The target is a DUF6265 domain-containing protein from Sphingomonadales.

Target sequence: MTHPAPAQTVEGLGWLAGDWAELRGELLTEESWMPPRGGMLIGMNRAGTAERVAMFEFMRIAAGEGGRLALHVQPRGAPASAFPATAFTQNSITFENAAHDYPQRIRYWREGEVLMAEISLADGSKPFRWRFERKR

Starting nanobody, the binder, numbered sequentially along the chain: QVQLQESGGGLVQAGGSLRLSCAASGTTFGPYLEGWYRQAPGKQREWVAGIFQNGTTFYADFVKGRFTISRDNAKNTVFLQMNSLKPEDTAVYYCNRKLLGRLGSDGPWGKGTQVTVSS

Every structure and binding outcome here is a computed prediction, and nothing has been measured.

## Mutant 1: F58→I

Binder F58, in CDR2, rests against target Y102 and K126. Is predicted binding diminished in the F58→I mutant? No, it is enhanced, and this becomes the parent sequence.

Isoleucine keeps the same partners, suggesting that an aromatic ring is unnecessary here. Binder S105 also gains a hydrogen bond to target R76, which may contribute.

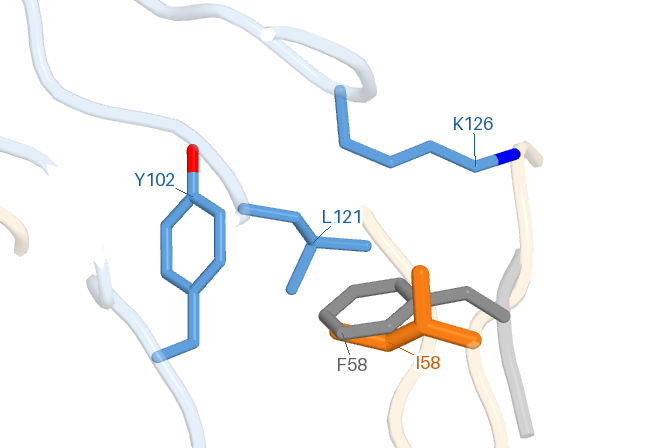
F58→I beside target Y102, L121 and K126, with the old side chain gray, the new one orange and target residues blue. Dashes in these pictures mark polar contacts in a single prediction; some don't hold up in repeat predictions, and the text doesn't count them.

## Mutant 2: K98→H

Binder K98, in CDR3, hydrogen-bonds to the backbone of target Y102. Would K98→H be predicted to mature affinity? No, it erodes it severely.

The mutant has no reliable docking position. Histidine, shorter and mostly uncharged, probably cannot replace lysine's hydrogen bond.

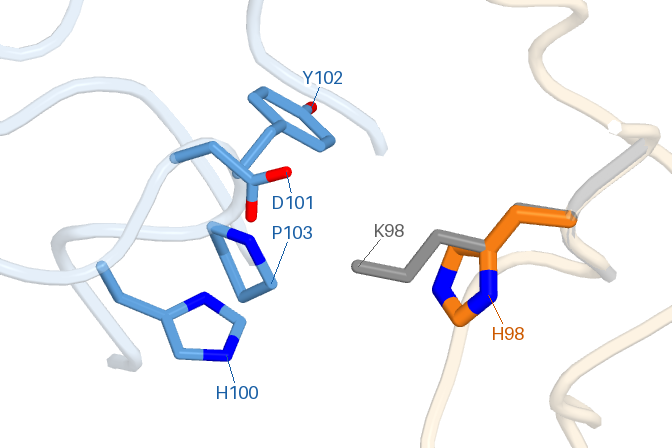
K98→H overlaid on the parent's pose, near target H100, D101, Y102 and P103.

## Mutant 3: T56→F

Binder T56, in CDR2, touches target K126. How does T56→F change predicted binding? It leaves it roughly as is, so the parent sequence stays.

Phenylalanine still meets K126, but binder T57 loses its backbone hydrogen bond to that lysine. The extra bulk seems to bring no net benefit.

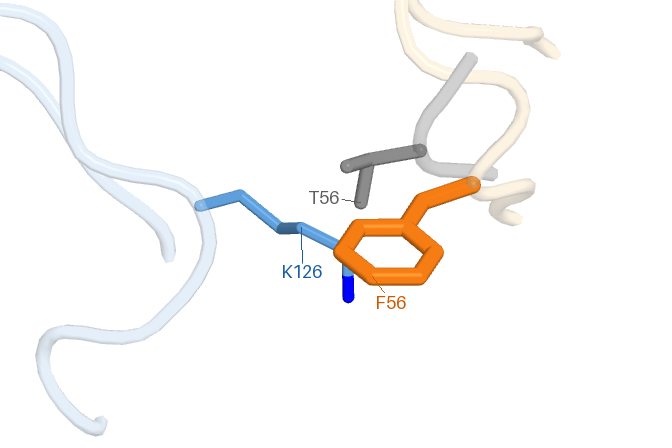
T56→F beside target K126.

## Mutant 4: G101→R

Binder G101, in CDR3, only grazes target M55, E57, I119 and W130. Is modelled binding diminished in the G101→R mutant? Yes, drastically.

No convincing complex emerges. Arginine could in principle pair with E57, but the loop may need glycine's small size or backbone flexibility.

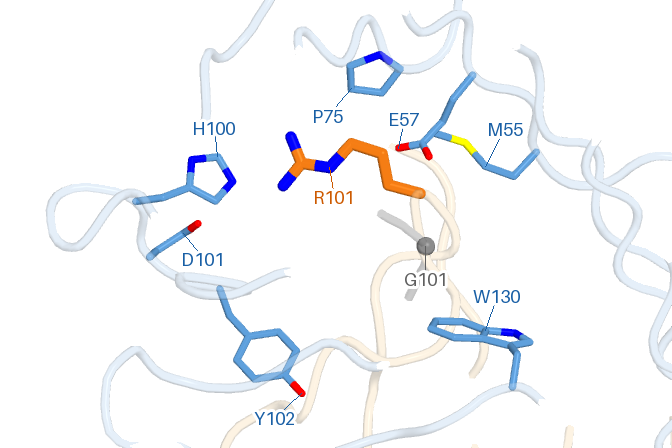
G101→R with nearby target residues including M55, E57 and W130.

## Mutant 5: K98→V

K98→V replaces the binder lysine that bonds to target Y102's backbone. Would it count as affinity-maturing in the model? No, predicted affinity falls steeply.

The binder's placement becomes uncertain. Valine's side chain cannot hydrogen-bond, and together with histidine it suggests that this position needs a long, charged donor.

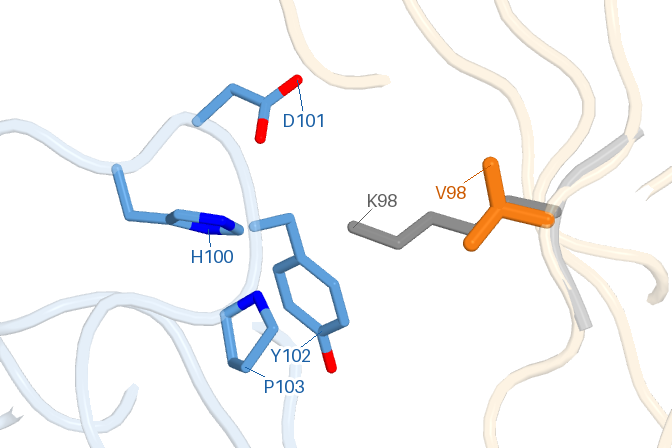
K98→V overlaid on the parent's pose, near target H100, D101, Y102 and P103.

## Mutant 6: F29→I

In the parent sequence, binder F29 of CDR1 lies against target T49. What does F29→I do to predicted binding? It boosts it, and the mutation joins F58→I in the parent sequence.

Isoleucine reaches target E26 and L27 as well as T49, although binder P31 loses touch with L27. A compact, branched hydrophobe apparently fits this patch better than a flat ring.

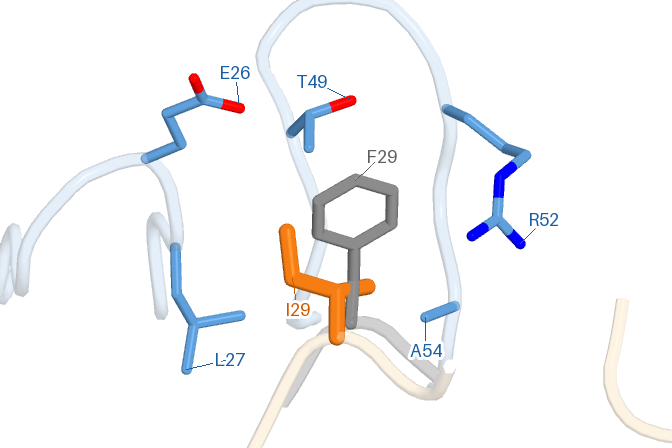
F29→I among target E26, L27, T49, R52 and A54.

## Mutant 7: R102→L

Binder R102, in CDR3, forms a salt bridge with target E31 and a backbone hydrogen bond to E57, and presses against M59, V73, I106, Y108 and W130. Is computed binding diminished in the R102→L mutant? Yes, greatly.

Leucine keeps the backbone bond and most of the packing, but loses E31 and W130, while binder L100 parts from target I119. This largely hydrophobic site probably also needs arginine's reach and charge.

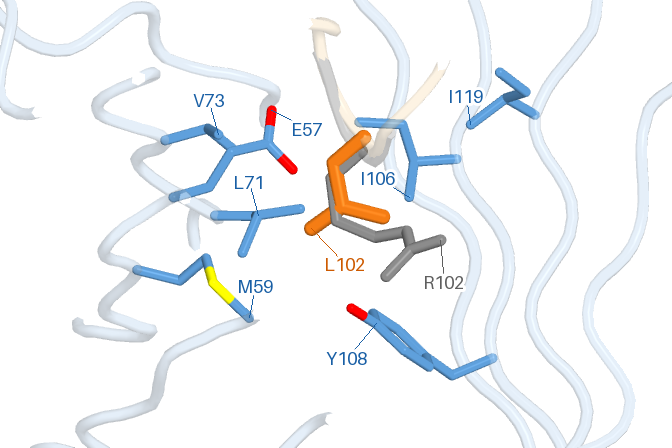
R102→L amid target residues including E57, M59, V73, I106 and Y108.

## Mutant 8: L103→G

Binder L103, in CDR3, nestles against target V73, P75, F83 and H100, and its backbone hydrogen-bonds to E57. Would L103→G be expected to mature affinity? No, it erodes it sharply.

The model finds no dependable binding pose. Removing the side chain likely empties a hydrophobic pocket and loosens the loop.

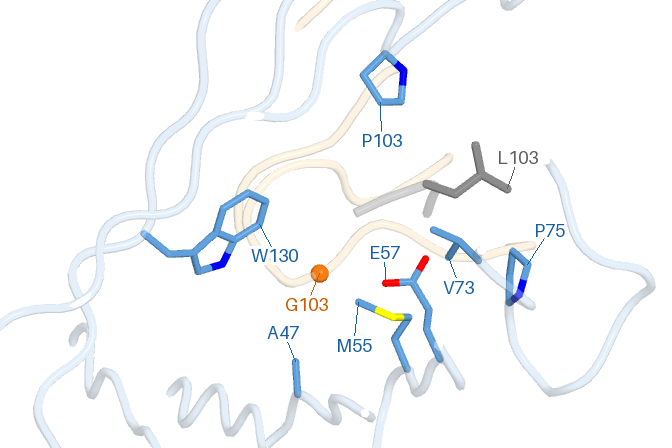
L103→G overlaid on the parent's pose, near target residues including E57, V73 and P75.

## Mutant 9: I29→T

Binder I29 contacts target E26, L27 and T49. How does I29→T alter predicted binding? It erodes it badly.

The complex can no longer be modelled with confidence. Threonine is branched like isoleucine but smaller and polar, so hydrophobic surface seems to matter here.

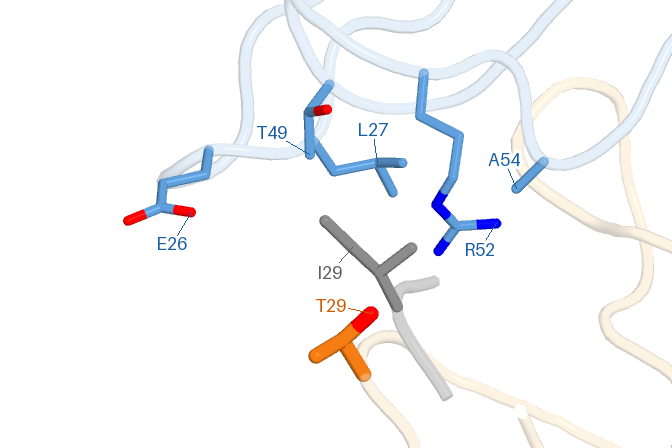
I29→T overlaid on the parent's pose, near target E26, L27, T49, R52 and A54.

## Mutant 10: F52→Y

Binder F52, in CDR2, sits against target Y102 and K126. Is predicted binding diminished in the F52→Y mutant? Yes, it is.

Tyrosine keeps K126 but loses Y102. Binder W47 also leaves target D101, while binder I29 picks up target G48. The added hydroxyl may shift how the nanobody meets the D101–Y102 loop.

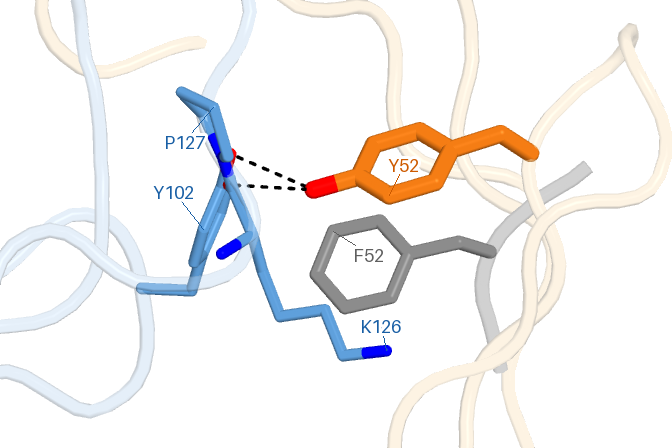
F52→Y beside target Y102, K126 and P127.

## Mutant 11: G101→Y

G101→Y puts a ring where the binder's glycine skims target M55, E57, I119 and W130. Is it predicted to be affinity-maturing? No, it erodes affinity heavily.

Tyrosine meets target A47 and M55, and binder R102 gains a hydrogen bond to target Y108, but binder L100 loses target F128. As with arginine, a large side chain probably disturbs the loop's fit, despite the new contacts.

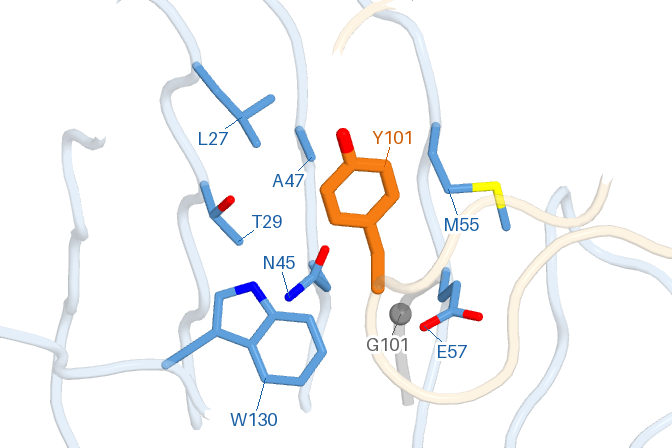
G101→Y with nearby target residues including A47, M55, E57 and W130.

## Mutant 12: I29→L

I29→L swaps in an isomer of the binder residue lying against target E26, L27 and T49. What happens to modelled binding? It stays much as it is, and the parent sequence keeps isoleucine.

Leucine holds L27 and T49 and trades E26 for G48. The patch appears to accept either hydrophobe of this size.

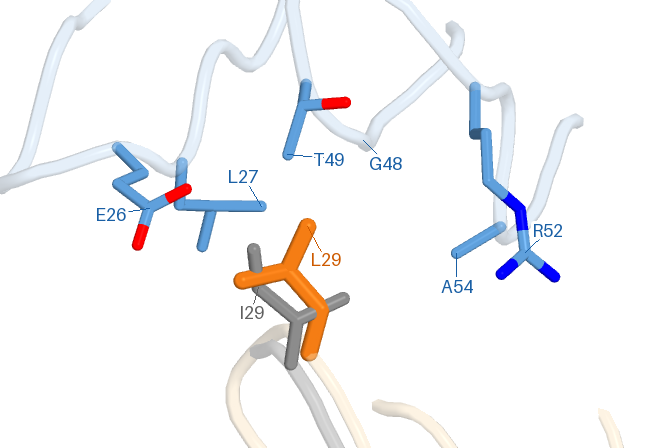
I29→L among target E26, L27, G48, T49, R52 and A54.

## Mutant 13: L103→F

L103→F enlarges the binder residue that touches target V73, P75, F83 and H100 and bonds to E57 through its backbone. Is predicted binding diminished in this mutant? Yes, severely.

No trustworthy pose is found. Taken with glycine, this suggests a pocket that needs filling but cannot accommodate a rigid ring.

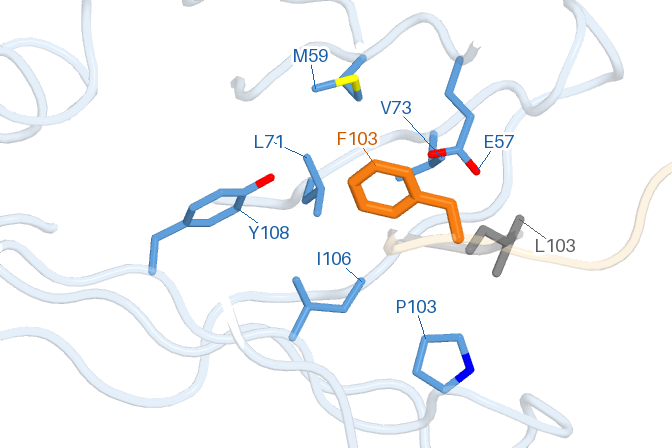
L103→F overlaid on the parent's pose, near target residues including E57, M59 and V73.

## Mutant 14: T56→S

In the current parent sequence, binder T56 makes only glancing contact with target K126. Would T56→S be expected to mature affinity? Yes, it does, and the mutation is carried forward.

Serine settles against K126. Dropping a methyl group may allow a closer approach, but since bulky phenylalanine was tolerated, size alone does not explain the gain.

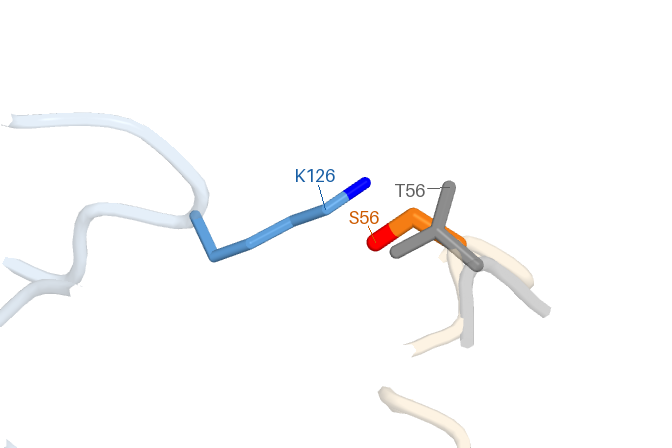
T56→S beside target K126.

## Mutant 15: L100→Y

Binder L100, in CDR3, is surrounded by target Y102, I119, F128 and W130. How does L100→Y change predicted binding? It erodes it, so leucine stays.

Tyrosine touches the same residues, so the contacts do not explain the loss. Its size or polar tip may suit this hydrophobic cluster less well.

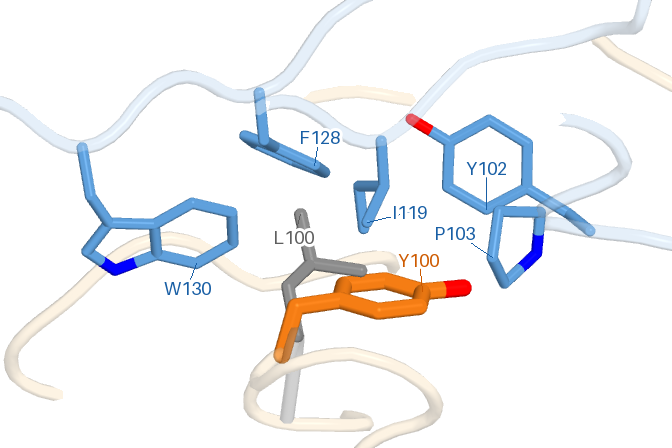
L100→Y among target Y102, P103, I119, F128 and W130.

## The resulting design

The best design is mutant 14, carrying F29→I/T56→S/F58→I. Its interface is confidently modelled, and it is predicted to bind far better than the starting nanobody.

Final sequence: QVQLQESGGGLVQAGGSLRLSCAASGTTIGPYLEGWYRQAPGKQREWVAGIFQNGSTIYADFVKGRFTISRDNAKNTVFLQMNSLKPEDTAVYYCNRKLLGRLGSDGPWGKGTQVTVSS

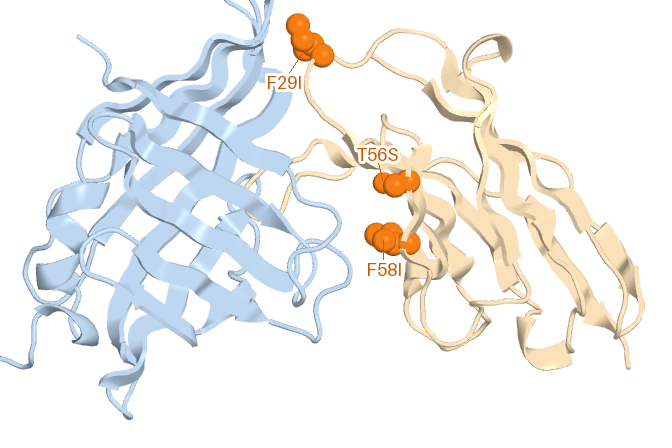
The whole final complex, with the target pale blue, the binder pale orange and side chains that differ from the start as orange spheres.

## What this target wants

The predictions favor an unchanged CDR3 core. Binder K98 supplies a long donor for the backbone of target Y102, and binder R102 spans a hydrophobic site to pair with target E31. Leucines suit binder position 100, against target I119, F128 and W130, and position 103, against target V73, P75 and F83. Glycine is preferred at 101, just before the stretch of backbone, binder 102–104, that hydrogen-bonds to target E57.

The predicted gains come from smaller side chains in CDR1 and CDR2. Binder position 29 favors isoleucine or leucine against target L27 and T49. Around target Y102 and K126, the models prefer phenylalanine at binder 52, serine at 56 and isoleucine at 58.

The predictions argue against shortening binder K98 or R102, adding bulk at 100 or 101, emptying or overfilling the pocket at 103, and introducing a hydroxyl at 29 or 52.